The target was an HTH marR-type domain-containing protein from Enterococcaceae.

Target sequence: MTFAEEAERELMQLLVQNRHGAFSKIEKSSKGANIVIKVLDRLGEPTNPKQLAETLNLSTARIAAVLGNLEKRGLISRTMDPDDRRRINVSLTDSGRKAAKAEKQEMRNKIIRVFELMGEDDTKKYLELTVKFVDYSKKLSMEGESDQ

Starting nanobody, numbered sequentially along the chain: EVQLVESGGGVVQPGGSLRLSCAASGFTIKHNYLYWYRQAAGIERELIAAIWKTGELTYVDSVKGRFTISRDNSENTMYLQMNSLRAEDTGLYYCAREPLLFDGGFPFPFKHISWGQGTLVTVSS

Structure prediction before any mutation:
């Protein structure tokens, strides 16, 4: 077994262990809703259900269900695209922006505390290695791209 | 509003040079993956150059040594310097960007590429 094969096995074990503990009391539809709100906030522009489904790599049915829930809660709005009346633009409402801001602040506070516990040197190393890992993952995805 | 506007395309002779520009608005190029794609008639868009978050630059073999991707963060603009142009370089050139997102300190599984409208490069004698 190569170091890379062993590392992959160890990573998978860590992901399984954390998924079990992290998800025991979390509402699944609420979890999907949080991801959509984060994406809309980070995009900074209107999007549509198809683009959102592709962006999140989820089915159109799953995205439609999440968007319906968010709209019922008043966190998003769906409006007609001015350039194509058959297209629906999805954006955050004022309440959606407030929810995104509150969650951002809570997550930000938590992550700052984690970095304080790790210390400056380890935090810098973590961020450097994480960026490097993501870069290689994207590069390999693009070199072998036959989907999309 | 996120916008990418390419410019600098035109007609050149083989062996000539062009510099393409991509002016970005609605986002900061420094915090994004940056790409150039090209599309010849009847063919799918192909990635030809990239700036990665580590600062690494990559090129497809057909342009390596002839093309240089770069950026100017203060002008929020990226560039493609094309030298020693060949007839097969003819096509529509697109700039593109992709954000790097994190959720709770971990990379977020998110694929969102924003594109420009393209600028035409024609290499003919």
């Amino acid at each position: 077994m190569t170091f890379a094969e062993e590392a992959e096995r160890e990573l998978m074990q860590l992901l399984v262990q954390n998924r079990h503990g992290a998800f025991s009391k979390i509402e699944k539809s609420s979890k999907g809703a949080n991801i959509v709100i984060k994406v809309l906030d980070r995009l900074g522009e209107p999007t549509n259900p198809k683009q959102l489904a592709e962006t999140l790599n989820l089915s159109t049915a799953r995205i439609a269900a999440v968007l319906g829930n968010l709209e019922k809660r008043g966190l998003i709005s769906r409006t007609m695209d001015p350039d194509d009346r058959r297209r629906i633009n999805v954006s955050l409402t004022d309440s959606g922006r407030k929810a995104a801001k509150a969650e951002k602040q809570e997550m930000r506070n938590k992550i700052i505390r984690v970095f304080e516990l790790m210390g400056e040197d380890d935090t810098k190393k973590y961020l450097e290695l994480t960026v490097k890992f993501v870069d290689y993952s994207k590069k390999l995805s693009m070199e072998g791209e036959s989907d999309q | 509003e996120v916008q990418l506007v390419e410019s600098g395309g035109g007609v050149v002779q083989p062996g000539g040079s062009l510099r393409l520009s991509c002016a970005a608005s609605g986002f900061t190029i420094k915090h994004n993956y940056l790409y150039w794609y090209r599309q010849a008639a009847g063919i799918e868009r192909e990635l030809i150059a990239a700036i990665w978050k580590t600062g690494e630059l990559t090129y497809v073999d057909s342009v390596k040594g002839r093309f240089t991707i770069s950026r100017d963060n203060s002008e929020n603009t990226m560039y493609l310097q094309m030298n020693s142009l060949r007839a097969e370089d003819t096509g529509l050139y697109y700039c593109a960007r992709e954000p790097l997102l994190f959720d709770g300190g971990f990379p977020f599984p998110f694929k969102h590429i924003s594109w420009g409208q393209g600028t035409l490069v024609t290499v003919s004698s």

All structures, and whether each mutation strengthened, weakened or preserved binding, were computed rather than measured.

## Mutant 1: Pro107→Leu

Pro107, in the binder's CDR3 loop, rested against Thr130 and Val134 on a target helix. Carrying Pro107→Leu, the binder was predicted to interact more weakly than the starting design, which remained the current lead. No reliable pose emerged, so contacts could not explain the loss.

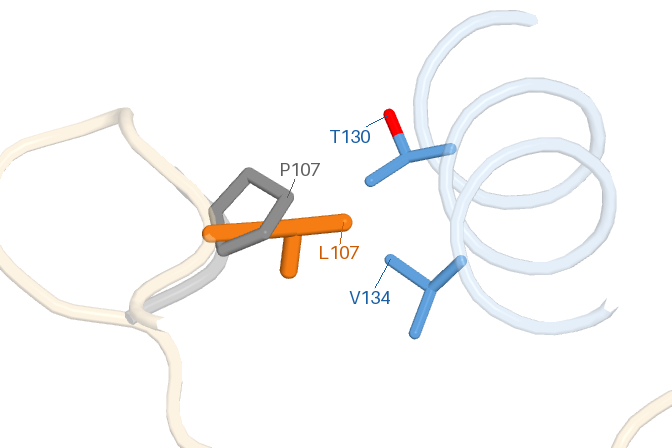
Pro107→Leu beside target Thr130 and Val134, with the old side chain gray, the new one orange and target residues blue. These views use one predicted model apiece and draw its polar contacts as dashes; the discussion ignores those that don't recur across predictions.

## Mutant 2: Leu101→Phe and Phe110→Leu

In CDR3, Leu101 lay against target Arg42, and Phe110 against target Val39, Leu43 and Thr55. With Leu101→Phe and Phe110→Leu, the modelled complex seemed more tightly bound, and this mutant became the current lead.

Phe101 still met target Arg42, while Leu110 kept target Val39 and Thr55 but lost Leu43. Binder His112 also lost touch with target Gln51. Leucine may have fitted that largely nonpolar patch more comfortably, but neither mutation could be credited separately.

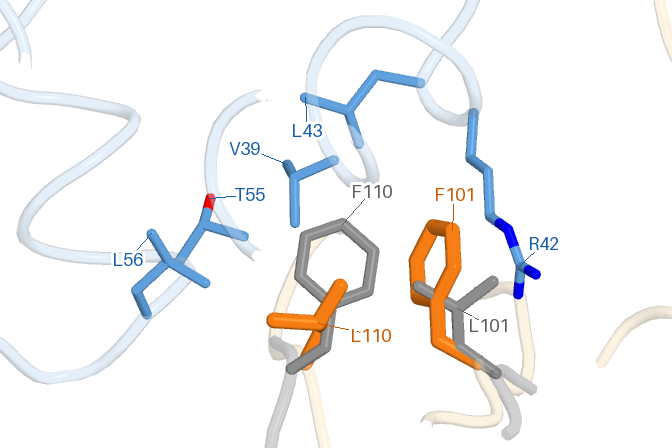
Leu101→Phe and Phe110→Leu near target Val39, Arg42, Leu43 and Thr55.

## Mutant 3: Pro107→Leu

In the current lead, binder Pro107 still touched target Thr130 and Val134. Here the Pro107→Leu mutant was predicted to bind about the same, and it was not kept.

Leucine covered the same residues. Binder His31, Pro99 and Leu100 gained contact with target Arg42, while binder Phe108 left target Ile35. Comparison with mutant 1 suggested that this mutation's effect depended on the surrounding loop.

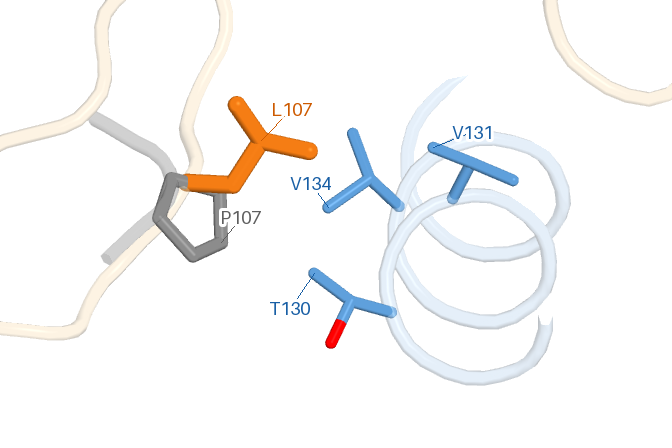
Pro107→Leu beside target Thr130, Val131 and Val134.

## Mutant 4: Thr58→Ser and Gly104→Pro

Thr58 in CDR2 only grazed target Lys139, and Gly104 in CDR3 brushed target Met107 and Ile111. Binding was evaluated for Thr58→Ser with Gly104→Pro, which hurt predicted binding severely, so both were dropped.

The binder could not be placed with confidence. Proline may have forbidden a backbone shape that glycine allowed, although the serine's share was unknown.

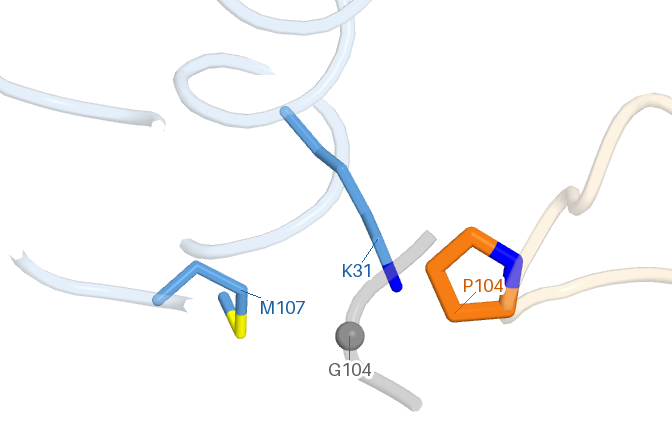
Gly104→Pro laid onto the current lead's pose, with target Lys31 and Met107.

## Mutant 5: Tyr33→Asp and Gly104→Tyr

Tyr33 in CDR1 hydrogen-bonded to target Asp135 and leaned on it and Lys138, while binder Gly104 skimmed target Met107 and Ile111. Carrying Tyr33→Asp and Gly104→Tyr, the binder formed a far weaker predicted interaction than the current lead, which stayed in place.

There was no dependable pose. Aspartate plausibly put a repelling charge beside target Asp135, and tyrosine may have crowded the loop at 104. Either could have sufficed.

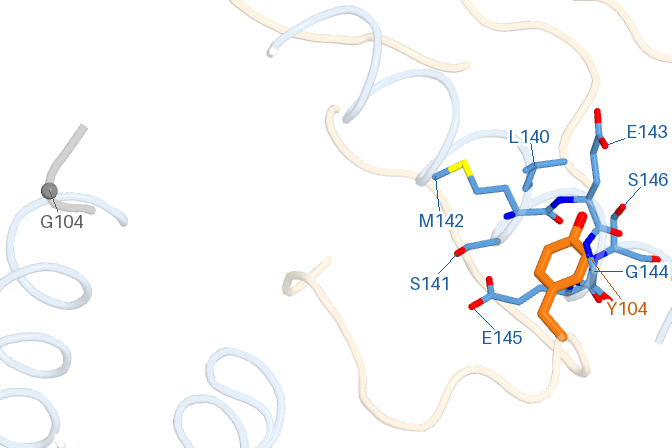
Gly104→Tyr laid onto the current lead's pose, with target residues Leu140 through Ser146.

## Mutant 6: Phe101→Gln and Gly105→Asn

In CDR3, Phe101 touched target Arg42, and Gly105 made a backbone hydrogen bond with target Tyr126. The mutant with Phe101→Gln and Gly105→Asn was predicted to bind far worse and was discarded.

Its contacts could not be resolved. Glutamine gave up hydrophobic surface, and asparagine may have distorted the backbone facing target Tyr126, but their effects were not separated.

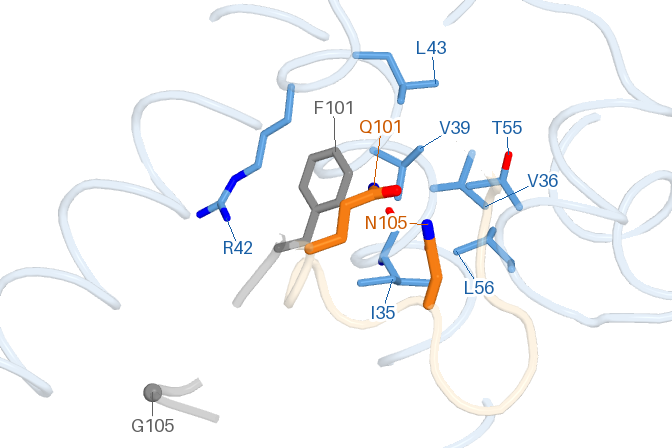
Phe101→Gln and Gly105→Asn laid onto the current lead's pose, with target Ile35, Val39, Arg42 and Leu43.

## Mutant 7: Thr54→Trp and Glu98→Gln

Thr54 in CDR2 sat against target Lys132 and hydrogen-bonded to target Asp135 through both backbone and side chain. Glu98 in CDR3 formed a salt bridge with target Lys138. With Thr54→Trp and Glu98→Gln, the modelled complex seemed much more loosely bound, and neither mutation was kept.

No trustworthy pose resulted. Neutral glutamine could not preserve the salt bridge and tryptophan added considerable bulk, so both were reasonable suspects.

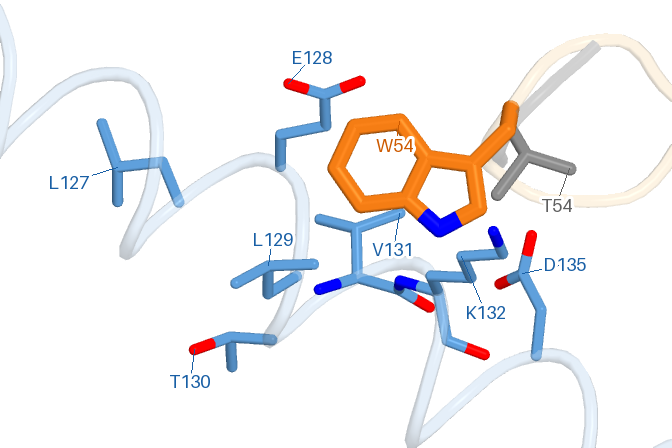
Thr54→Trp laid onto the current lead's pose, with target Val131, Lys132 and Asp135.

## Mutant 8: Trp52→Arg

Trp52 in CDR2 lay across target Lys138, Lys139 and Met142. Binding was computed for Trp52→Arg, which hurt it badly, leaving the current lead unchanged.

The pose was uncertain, but this time a lone mutation was responsible. A broad ring suits methionine and the hydrocarbon stems of lysines, whereas arginine probably sacrificed that packing and brought positive charge to an already positive patch.

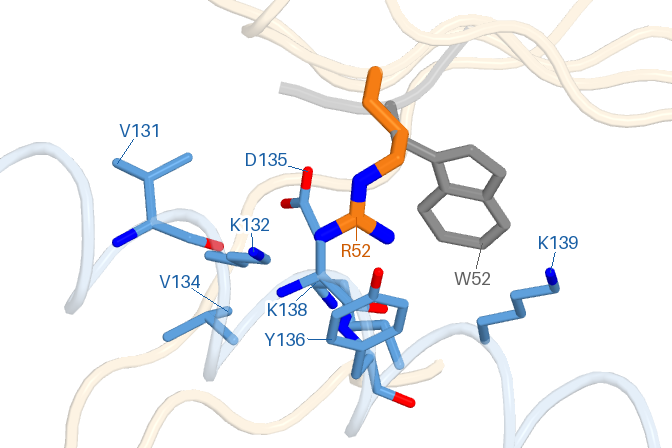
Trp52→Arg laid onto the current lead's pose, with target Asp135, Lys138 and Lys139.

## Mutant 9: Tyr35→Phe and Leu110→Pro

Tyr35 in CDR1 touched target Met142, and Leu110 in CDR3 touched target Val39 and Thr55. Carrying Tyr35→Phe and Leu110→Pro, the binder was expected to hold the target more weakly than the current lead, and it was set aside.

Phe35 retained target Met142, but Pro110 made no lasting contact. That made the proline the likelier cause, though it was not tested alone.

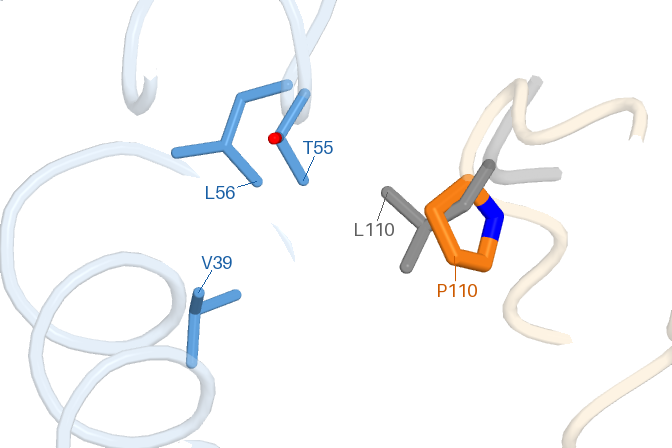
Leu110→Pro near target Val39, Thr55 and Leu56.

## Mutant 10: Thr54→Arg and Phe106→Ile

Binder Thr54 engaged target Lys132 and Asp135, while Phe106 in CDR3 scarcely reached target Tyr126. With Thr54→Arg and Phe106→Ile, the modelled complex seemed about as tightly bound, so the current lead stood.

Arg54 kept the backbone hydrogen bond to target Asp135 but lost the side-chain one. It also reached target Val131, which may have offset that loss and the like charge of nearby target Lys132. Ile106 remained marginal.

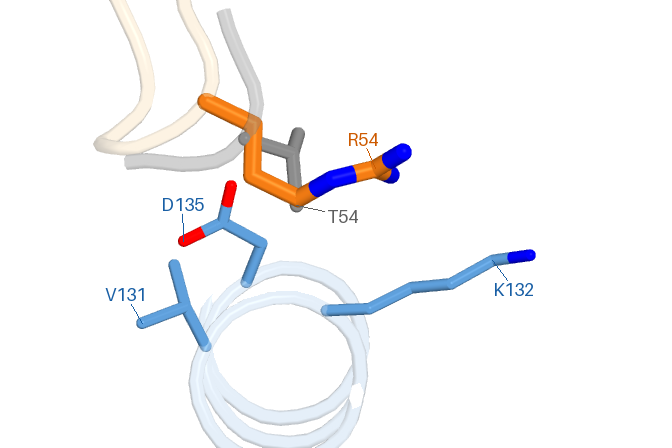
Thr54→Arg beside target Val131, Lys132 and Asp135.

## Mutant 11: Pro107→Tyr

Pro107→Tyr put an aromatic ring where the binder's proline had met target Thr130 and Val134. This mutant was predicted to bind about the same and was not carried forward.

Tyr107 held only target Val134, which binder Tyr33 now touched too, perhaps compensating for the loss of target Thr130.

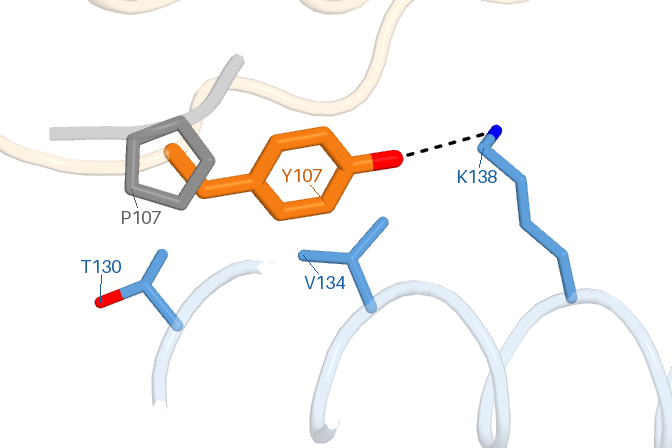
Pro107→Tyr near target Thr130, Val134 and Lys138.

## Mutant 12: Tyr35→Arg and Pro107→Leu

Binder Tyr35 rested on target Met142, and binder Pro107 on target Thr130 and Val134. Binding was evaluated for Tyr35→Arg with Pro107→Leu, which helped in the prediction, making this mutant the current lead.

Arg35 only brushed target Lys138, and Leu107 kept proline's partners. Binder His31 and Arg97 gained hydrogen bonds with target Arg42. Binder Lys53 replaced Tyr33 and Thr54 in packing against target Asp135, and binder Phe108 left target Ile35. Because Pro107→Leu alone had been neutral in mutant 3, Arg35 appeared to contribute, by itself or with the leucine, probably by shifting its neighbours.

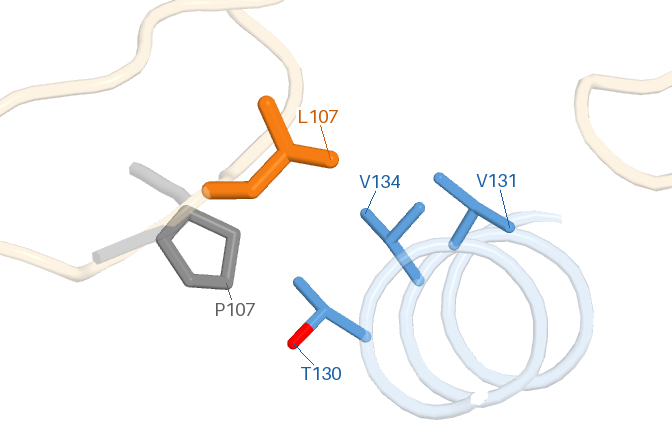
Pro107→Leu beside target Thr130, Val131 and Val134.

## Mutant 13: Asn32→Glu

Asn32 in CDR1 made only glancing contact with target Arg42. Carrying Asn32→Glu, the binder formed a predicted interaction that roughly matched the current lead's, and the mutation was not adopted.

Glu32 formed a salt bridge with target Arg42, and binder Tyr33 settled back against target Asp135. The cost of stripping water from the charges may have cancelled their attraction.

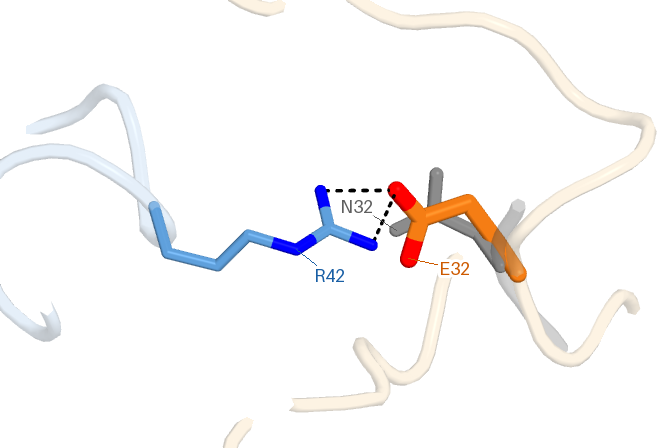
Asn32→Glu beside target Arg42.

## Mutant 14: Leu110→Ile and Lys111→Tyr

In CDR3, Leu110 nestled against target Val39 and Thr55, and Lys111 made a backbone hydrogen bond to that threonine. With Leu110→Ile and Lys111→Tyr, the modelled complex seemed far looser, and both were rejected.

No convincing pose was available. Isoleucine's branching near the backbone, or the exchange of a flexible lysine for a ring, might have displaced this segment.

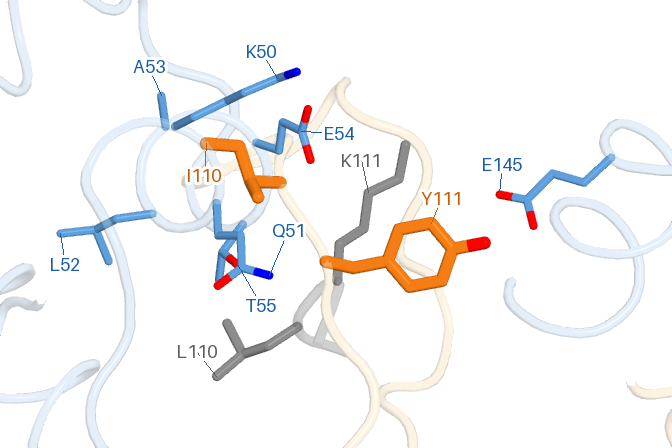
Leu110→Ile and Lys111→Tyr laid onto the current lead's pose, with target Gln51, Glu54, Thr55 and Glu145.

## Mutant 15: Phe101→Leu

Binder Phe101 by now touched target Ile35, Lys38, Val39 and Arg42, and Phe101→Leu restored the starting residue. This mutant was predicted to bind better and became the current lead.

Leu101 touched only target Lys38, but binder Tyr33 gained a hydrogen bond to the backbone of target Val134, and binder Lys111 reached target Glu54. The smaller side chain may have let the loops settle. This hinted that Phe110→Leu had driven mutant 2's gain, although the background differed.

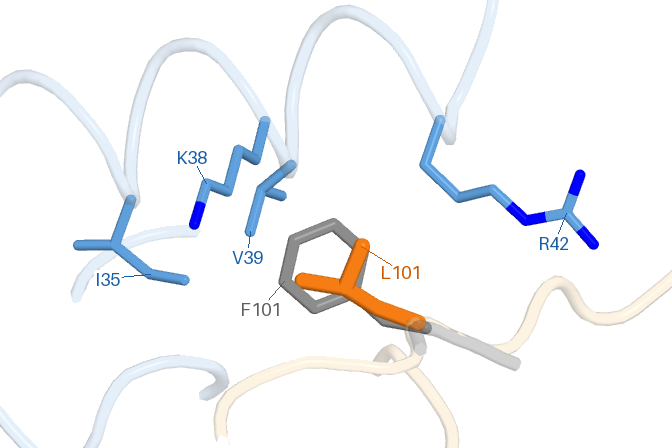
Phe101→Leu near target Ile35, Lys38, Val39 and Arg42.

## What the predictions favored

Mutant 15 was the best design overall: EVQLVESGGGVVQPGGSLRLSCAASGFTIKHNYLRWYRQAAGIERELIAAIWKTGELTYVDSVKGRFTISRDNSENTMYLQMNSLRAEDTGLYYCAREPLLFDGGFLFPLKHISWGQGTLVTVSS

It differed from the start by Tyr35→Arg, Pro107→Leu and Phe110→Leu. Its predicted binding was far better, with moderate confidence in the modelled interface.

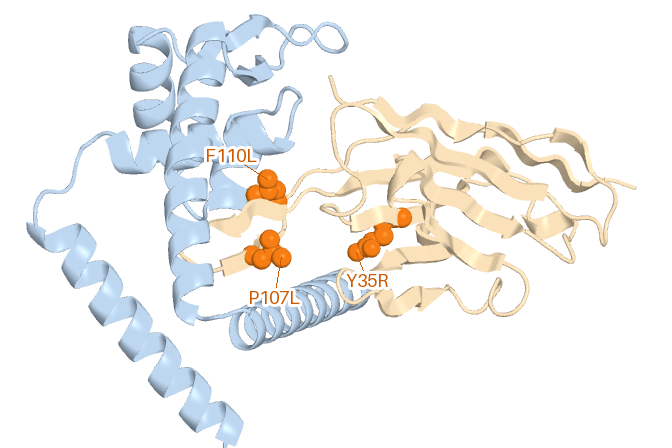
The final complex, with the target pale blue, the binder pale orange and side chains differing from the start as orange spheres.

Along the target's helical stretch from Thr130 to Met142, the predictions favored a binder with aromatic Trp52, hydrogen bonds from Tyr33 and the backbone at 53 and 54 to target Asp135, and acidic Glu56 and Glu98 facing target Lys139 and Lys138. Arg35 and Leu107 were favored as a pair.

Across target Ile35 to Thr55, they favored leucine at binder positions 101 and 110, supported by binder Asp103 pairing with target Lys38 and by hydrogen bonds from binder Lys111 and His112. Many of these supporting roles were inferred from contacts alone.

The predictions argued against arginine at binder position 52. Less certainly, because the mutations came in pairs, they also argued against aspartate at 33, neutralizing Glu98, replacing Gly104 or Gly105, proline or isoleucine at 110, and tyrosine at 111. Neither an extra salt bridge nor a larger contact patch was enough to ensure tighter predicted binding.